# Side-chain swaps in a minibinder against a bacterial carrier domain-containing protein

Target sequence: MQDEKQDLELFDKLVGHIGEFVERDVSHLTPRSHLNNSIEGMSSLKMIELLLYLEDCFGVDFEESAMDKLETMQDLEDYIRQTQDAARQQA

Starting binder sequence: SFEREMRELRRVLGTLKEKMRLLAERWARVRGKAEDPGIARDVRRIIGRFRELAGILDEMARDPRLYNHDRAFEIIFEMLSLFRRVIKLLNQI

Backbone model:
């Protein structure tokens, strides 16, 4: 219940930041949307650039080994949440 | 296309260079607090390797005969790993 509310808030922020990065309306994105084909003009190199942008937005550091495993918007959101949770526990 | 891919590579490289430049500035501010001389040696070594790899990507972005997609990505991922290692070292200070 609380996790569902947290998911919706984080997801909305994530979509907003992606829209800022690509400078387009991306409100069509859902948790099931695939990262490699749901955003017009997205390439593998641009995806790396996007992930680096999102690190700054959320104050997280992505492990390079995890970047290859991100297939959907849900995967990306989950990874951000996991990374934020880990940072809080290490603090 | 090749030209689009080269522009995208240059943007990723520019982003990585800027991130490392800011990290090097953070290092300059805190290096006097590092009690372990091994930290300073490791930070300098890692930044040096990062810059060497950035030079290789610069050459790929300028010369189509040198470009290799898989190698460029391997280098990008190694640069990211090096960046993370510097962050971890700086966080020990």
């Amino acid at each position: 219940m609380q996790d569902e509310k947290q998911d919706l808030e984080l997801f909305d922020k994530l979509v907003g930041h992606i829209g800022e990065f690509v400078e387009r309306d991306v409100s069509h994105l859902t948790p099931r949307s695939h990262l490699n084909n749901s955003i017009e003009g997205m390439s593998s190199l641009k995806m790396i650039e996007l992930l680096l942008y999102l690190e700054d937005c959320f104050g997280v550091d992505f492990e390079e080994s995890a970047m290859d495993k991100l297939e959907t918007m849900q995967d990306l959101e989950d990874y951000i949440r996991q990374t934020q949770d880990a940072a809080r526990q290490q603090a | 296309s090749f030209e689009r891919e080269m522009r995208e590579l240059r943007r990723v490289l520019g982003t990585l260079k800027e991130k490392m430049r800011l990290l090097a500035e953070r290092w300059a501010r805190v290096r006097g607090k590092a009690e372990d001389p091994g930290i300073a040696r490791d930070v300098r070594r890692i930044i040096g390797r990062f810059r060497e790899l950035a030079g290789i990507l610069d050459e790929m972005a300028r010369d189509p005969r040198l470009y290799n997609h898989d190698r460029a990505f391997e280098i990008i991922f190694e640069m990211l790993s090096l960046f993370r290692r510097v962050i971890k070292l700086l966080n020990q200070i």

The target is a bacterial carrier domain-containing protein, possibly a single domain of it. The site combines hydrophobic residues on its helices (Leu45, Ile48, Leu52 and Met67) with acidic residues on helices (Glu49, Glu55, Asp56 and Glu64) and in a loop (Asp61 and Glu63). The 93-residue binder faces it with helices 1 and 3. All structures and outcomes here are computed predictions, with nothing measured in the laboratory.

Each round compares a variant with the incumbent, the best design so far, initially the starting binder. Residues belong to the binder unless marked as the target's.

## Round 1: Leu80Asn/Ser81Arg

With Leu80Asn/Ser81Arg, the binder's predicted hold on the target loosens. In the incumbent's helix 3, Leu80 rests against target Met67 and Ser81 hydrogen-bonds to target Glu64. The variant cannot be placed reliably, so its contacts are unknown; either a lost hydrophobic contact or the bulk of arginine could be responsible.

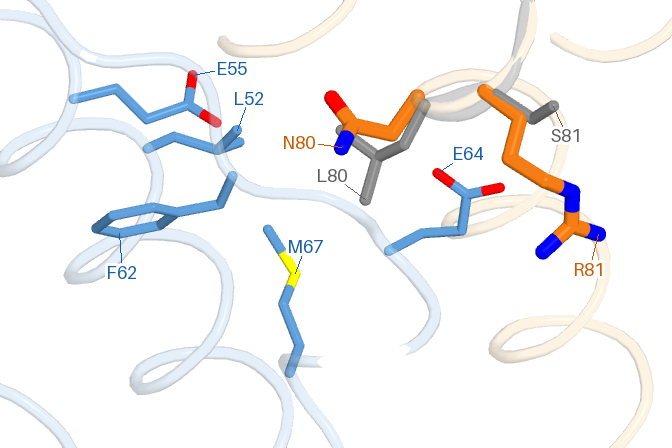
Leu80Asn/Ser81Arg overlaid on the earlier pose near target Glu64 and Met67, with old side chains gray, new ones orange and target residues blue. Only one of the repeated predictions is pictured each time, with dashes for its possible hydrogen bonds; the text follows the consensus of the predictions, so the two can differ.

## Round 2: Leu80Ile

In silico, the Leu80Ile variant's affinity is about on par with the incumbent's. Isoleucine makes no persistent contact with target Met67, and Ser81 loses its hydrogen bond to target Glu64. Neither interaction seems essential here, but the swap is not retained.

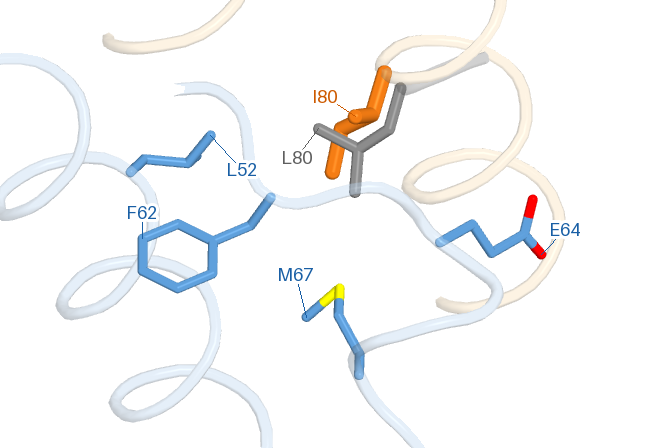
Leu80Ile beside target Phe62, Glu64 and Met67.

## Round 3: Lys19Gln

Modelled against the target, Lys19Gln shows a large loss in affinity. Lys19, on helix 1, lies against target Leu52 and forms salt bridges with target Glu55 and Asp56. No dependable pose emerges for the variant, but glutamine is neutral, which suggests that this acidic patch needs a positive partner.

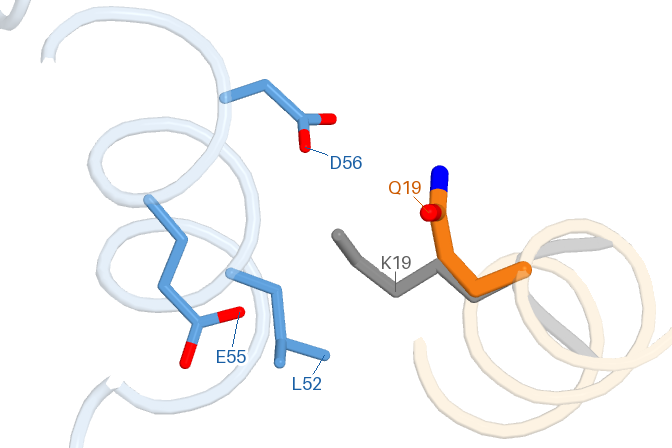
Lys19Gln overlaid on the earlier pose, with target Leu52, Glu55 and Asp56.

## Round 4: Thr15Glu/Phe77Ser

As a result of Thr15Glu/Phe77Ser, much predicted affinity is lost. In the incumbent, Thr15 contacts target Leu52 and Phe77 covers target Ile48; the variant's placement is uncertain. Glutamate brings negative charge toward an acidic surface and serine removes a hydrophobic ring, so either could contribute.

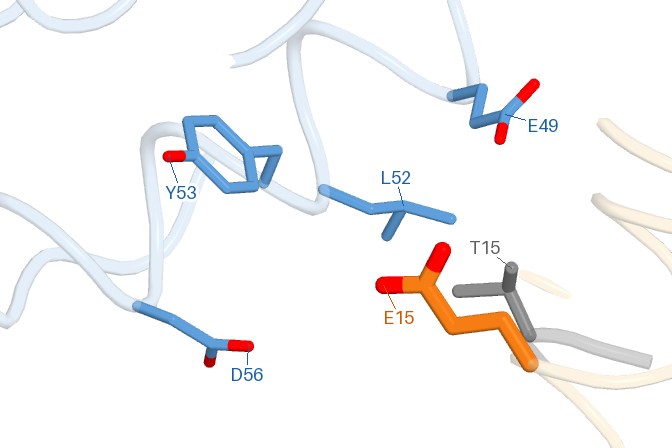
Thr15Glu near target Glu49, Leu52 and Asp56.

## Round 5: Lys19Met/Phe73Tyr

With Lys19Met/Phe73Tyr, the modelled hold loosens sharply, and no reliable pose remains. Methionine preserves the length of Lys19 but cannot form its salt bridges, while tyrosine adds a hydroxyl to a ring lying against target Ser44 and Leu45. Round 3 makes lost charge a plausible cause, without excluding an effect of the tyrosine.

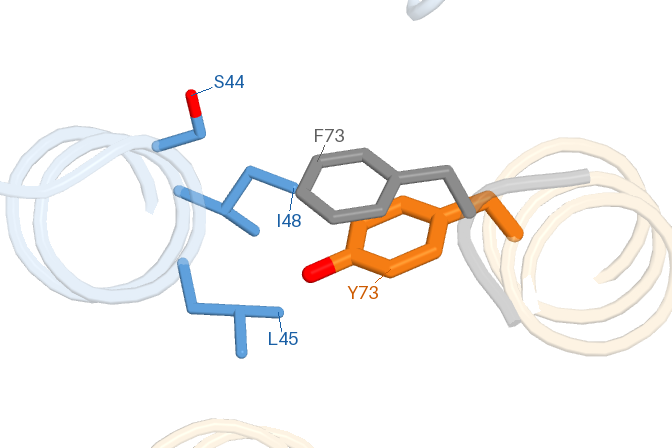
Phe73Tyr overlaid on the earlier pose, with target Ser44, Leu45 and Ile48.

## Round 6: Arg4His/Leu16Trp

The computed affinity of Arg4His/Leu16Trp falls far below the incumbent's. Before the swaps, Arg4 hydrogen-bonds to the backbone of target Gly41 and Leu16 meets target Leu52. Histidine may be too short or tryptophan too bulky, but there is no trustworthy complex in which to check.

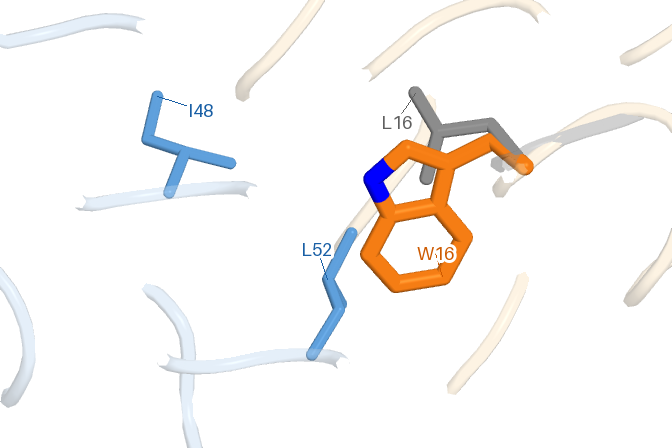
Leu16Trp overlaid on the earlier pose, with target Ile48 and Leu52.

## Round 7: Val12Ala/Arg84Met

Assessed against the target, Val12Ala/Arg84Met gives a large predicted loss in affinity. In the incumbent, Val12 touches target Leu45, while Arg84 pairs with target Glu55, contacts target Asp61 and hydrogen-bonds to the backbone of target Phe62. The swaps remove hydrophobic surface and charge together, and the variant's contacts are unresolved. The starting binder remains the incumbent.

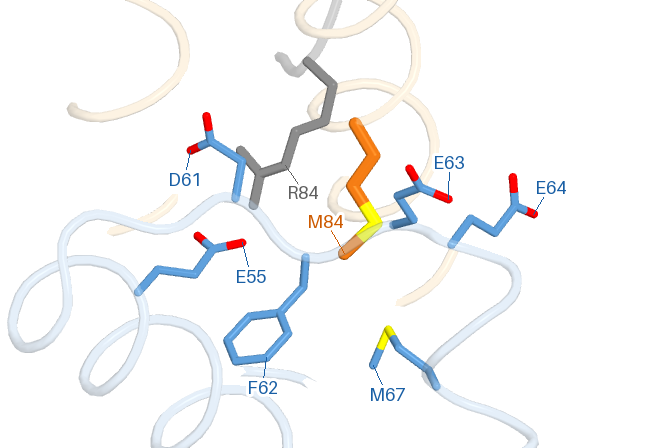
Arg84Met near target Glu55, Asp61 and Phe62.

## Round 8: Arg84Ser

As a result of Arg84Ser, much predicted affinity is gained, and the variant becomes the incumbent. Serine exchanges the arginine's contacts for a hydrogen bond to target Glu63. Lys19 gains a salt bridge with target Asp61 while releasing target Leu52 and Asp56, and Ser81 loses its hydrogen bond to target Glu64. A small polar residue may fit this target loop more easily, however well connected the arginine appears.

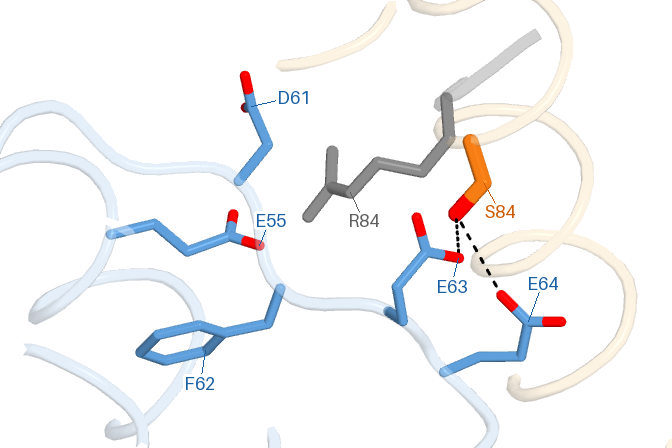
Arg84Ser near target Glu55, Asp61 and Glu63.

## Round 9: Phe73Leu/Phe83Lys

With Phe73Leu/Phe83Lys, the predicted hold tightens greatly, and both swaps are carried forward. Leu73 keeps the contact with target Leu45 but not with target Ser44. Where Phe83 has no stable partner, Lys83 bridges to target Glu55 and Asp61. Lys19 leaves target Asp61 and returns to target Leu52, and Val12 reaches target Glu49. The added charge pairing is an attractive explanation, although neither swap is tested alone.

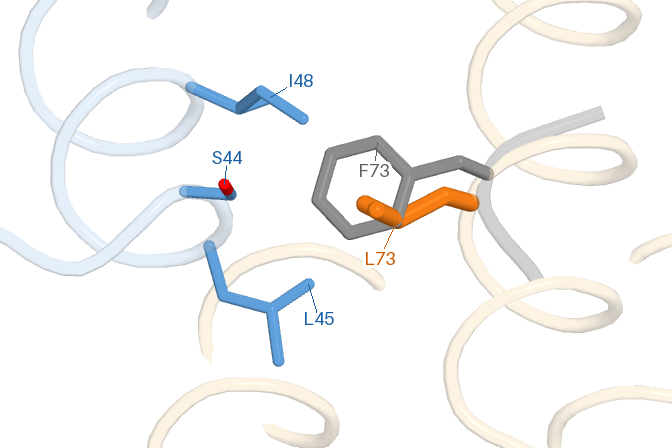
Phe73Leu beside target Ser44, Leu45 and Ile48.

## Round 10: Glu8Gln/Lys88Tyr

In silico, the affinity of Glu8Gln/Lys88Tyr declines relative to the incumbent. Gln8 preserves the hydrogen bond to target Ser43 and the contact with target Leu45, and also touches target Lys46. Tyr88, on helix 3, gives up lysine's salt bridge with target Glu63 and finds no replacement, which is the likelier cost.

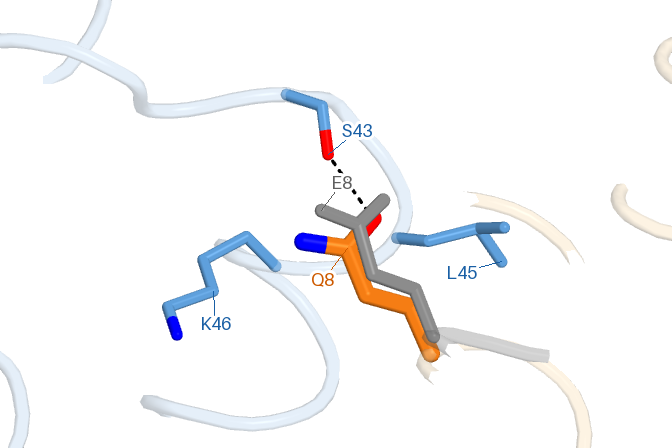
Glu8Gln beside target Ser43, Leu45 and Lys46.

## Round 11: Glu5Ala/Leu73Val

Modelled against the target, Glu5Ala/Leu73Val shows a loss in affinity. Position 5 only grazes target Leu45 before and after. The shorter Val73 merely brushes target Ser44 and Leu45, suggesting weaker packing that new contacts from His69 to those residues do not offset.

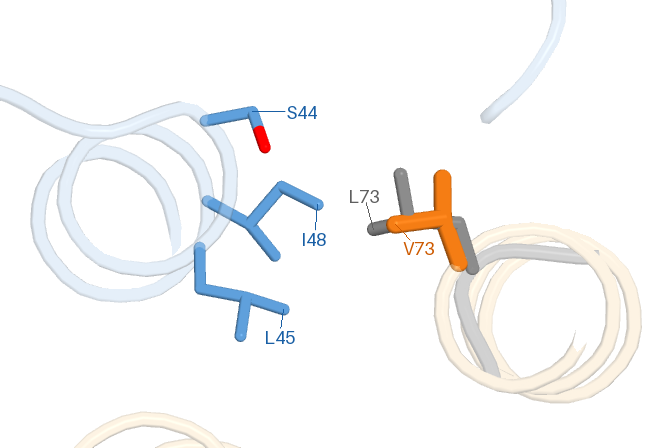
Leu73Val beside target Ser44, Leu45 and Ile48.

## Round 12: Thr15Ile/Phe77Lys

As a result of Thr15Ile/Phe77Lys, predicted affinity is neither clearly gained nor lost, and the incumbent stays. Ile15 contacts target Glu49 as well as target Leu52. Phe77 by now spans target Ile48, Glu64 and Met67, of which lysine keeps only the glutamate. The effects may cancel, or both may be small.

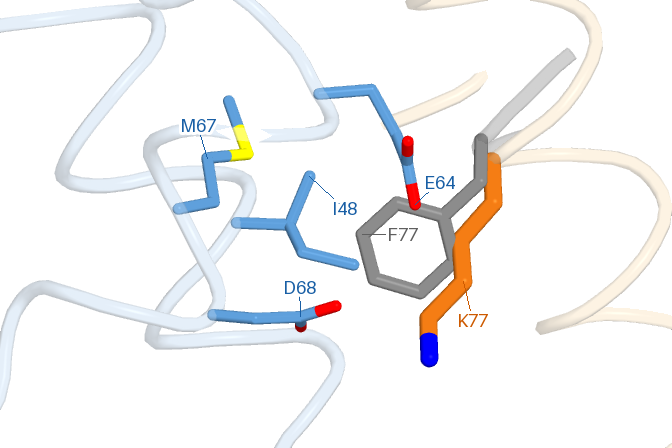
Phe77Lys near target Ile48, Glu64 and Met67.

## Round 13: Leu16Trp/Lys88His

With Leu16Trp/Lys88His, the computed hold loosens greatly. Trp16 still meets target Leu52, but His88 lacks the salt bridge to target Glu63, and extra packing by Leu9, His69 and Leu80 does not compensate. Bulk at 16 and lost charge at 88 echo rounds 6 and 10, so both remain suspects.

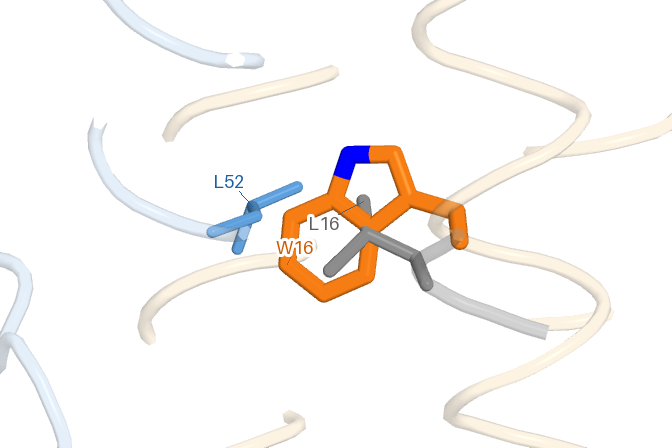
Leu16Trp beside target Leu52.

## Round 14: Leu9Phe/Leu80Ile

In silico, the affinity of Leu9Phe/Leu80Ile improves over the incumbent, which this variant replaces. Phe9, like the leucine before it, only skims target Leu45. Ile80 contacts target Glu64 as well as target Met67, and Glu5 settles against target Leu45. Since Leu80Ile alone is neutral in round 2, the gain could reflect Phe9, the altered surroundings of position 80, or both.

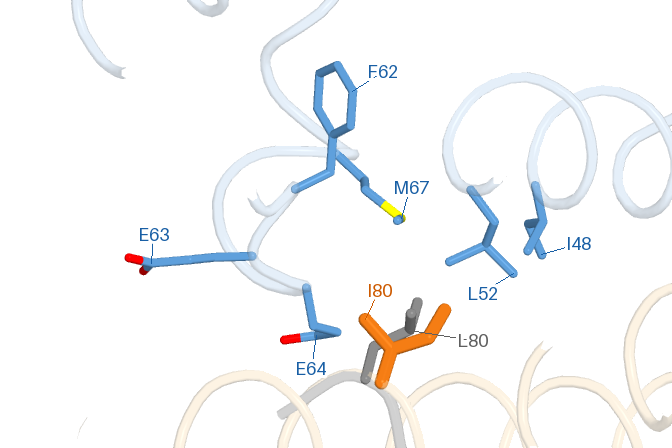
Leu80Ile among target Ile48, Phe62, Glu64 and Met67.

## Round 15: Phe77Tyr/Val86Met

Assessed against the target, Phe77Tyr/Val86Met gives essentially no change in predicted affinity and is not retained. Tyr77 keeps target Ile48 and Glu64 but loses target Met67, while position 86 has no lasting target contact in either form. As in round 12, position 77 appears to allow some variation.

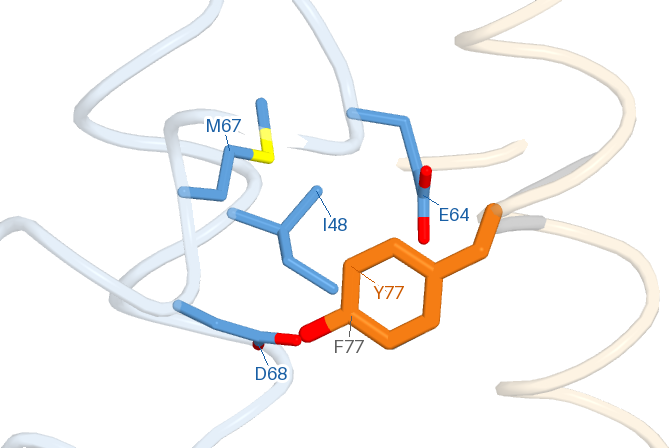
Phe77Tyr near target Ile48, Glu64 and Met67.

## Round 16: Lys19Tyr/Lys83His

As a result of Lys19Tyr/Lys83His, a great deal of predicted affinity is lost. Tyr19 retains the packing and backbone hydrogen bond with target Leu52, but not the salt bridges to target Glu55 and Asp56. His83 disengages from target Glu55 and Asp61. Leaving this acidic cluster without either lysine probably explains the drop.

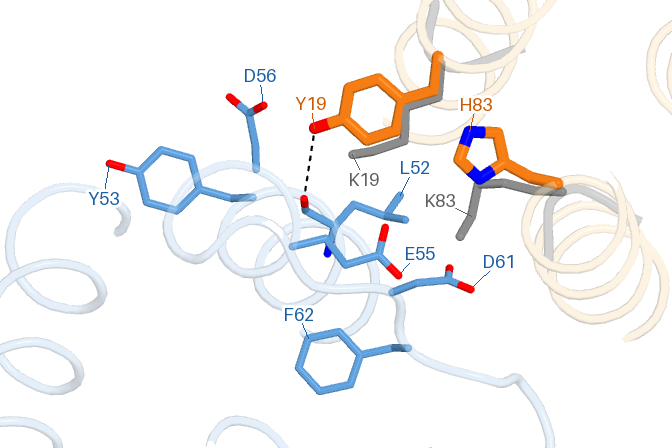
Lys19Tyr/Lys83His near target Leu52, Glu55, Asp56 and Asp61.

## Round 17: Lys19Tyr

With Lys19Tyr alone, the modelled hold again loosens sharply. Tyrosine touches and hydrogen-bonds to target Glu55, but the salt bridges of Lys19 and its contacts with target Leu52 disappear. This swap is costly even with Lys83 present, and together with the glutamine and methionine variants it points to a need for positive charge at 19.

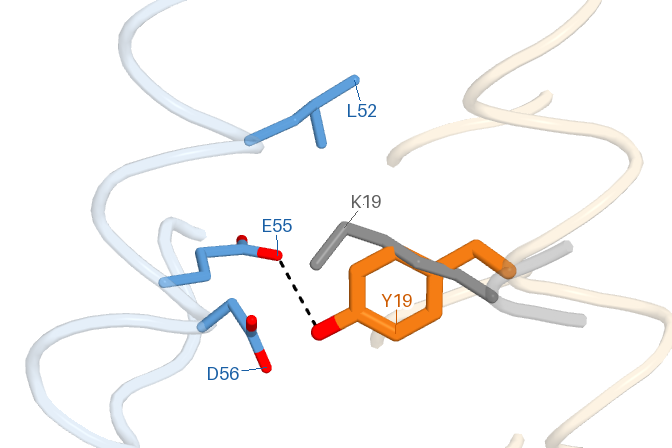
Lys19Tyr beside target Leu52, Glu55 and Asp56.

## Round 18: Glu5Ile/Thr15Ile

The computed affinity of Glu5Ile/Thr15Ile is roughly level with that of the incumbent, which stays. Ile5 has only a glancing contact with target Leu45, where Glu5 packs more fully, and His69 now meets that target residue. Ile15 again adds target Glu49 to its contact with target Leu52, so extra contacts need not bring a net benefit.

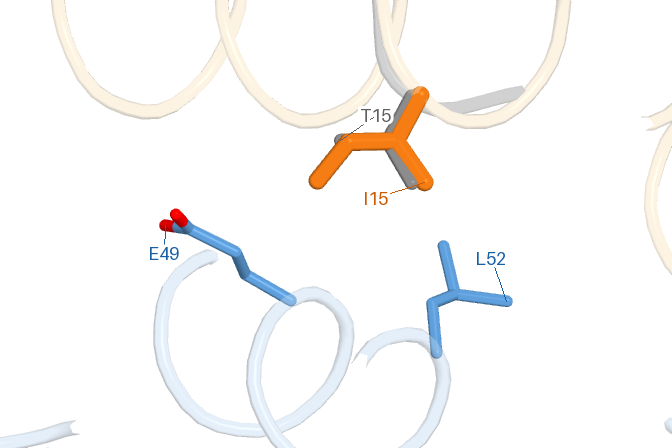
Thr15Ile beside target Glu49 and Leu52.

## The design with Leu9Phe/Phe73Leu/Leu80Ile/Phe83Lys/Arg84Ser

The best design overall is the round 14 variant, which also carries the swaps of rounds 8 and 9. Its predicted binding is far better than the starting binder's, and its interface is modelled with confidence.

Final binder sequence: SFEREMREFRRVLGTLKEKMRLLAERWARVRGKAEDPGIARDVRRIIGRFRELAGILDEMARDPRLYNHDRALEIIFEMISLKSRVIKLLNQI

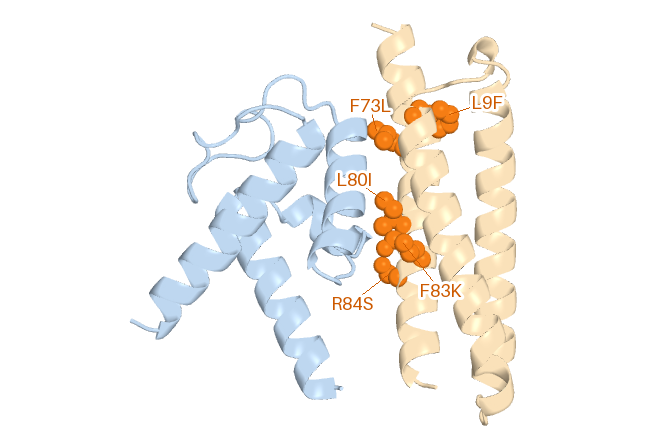
The whole final complex, with the target pale blue, the binder pale orange and side chains that differ from the start as orange spheres.

## What the target asks of a binder

The predictions favor positive charge facing the target's acidic residues. The clearest case is Lys19, against target Glu55 and Asp56. Lys83, against target Glu55 and Asp61, and Lys88, against target Glu63, have support only from paired swaps, and Arg11, against target Glu49, is untested. Placement matters, however: at 84, a small polar serine, which in the final model hydrogen-bonds to target Asp61, is strongly preferred to arginine.

The favored packing is mostly aliphatic. Val12 and Leu73 cover target Leu45, Leu16 meets target Leu52, Ile76 and Phe77 meet target Ile48, and Ile80 lies on target Met67, while Glu8 adds a hydrogen bond to target Ser43. In the combinations tried, position 15 accepts threonine or isoleucine, and 77 accepts phenylalanine, tyrosine or lysine.

Above all, the predictions advise against a neutral residue at 19. With less certainty, because the swaps come in pairs, they also disfavor tryptophan at 16, removal of the lysine at 88, side chains smaller than valine at 12 or leucine at 73, and the combinations Thr15Glu/Phe77Ser and Leu80Asn/Ser81Arg.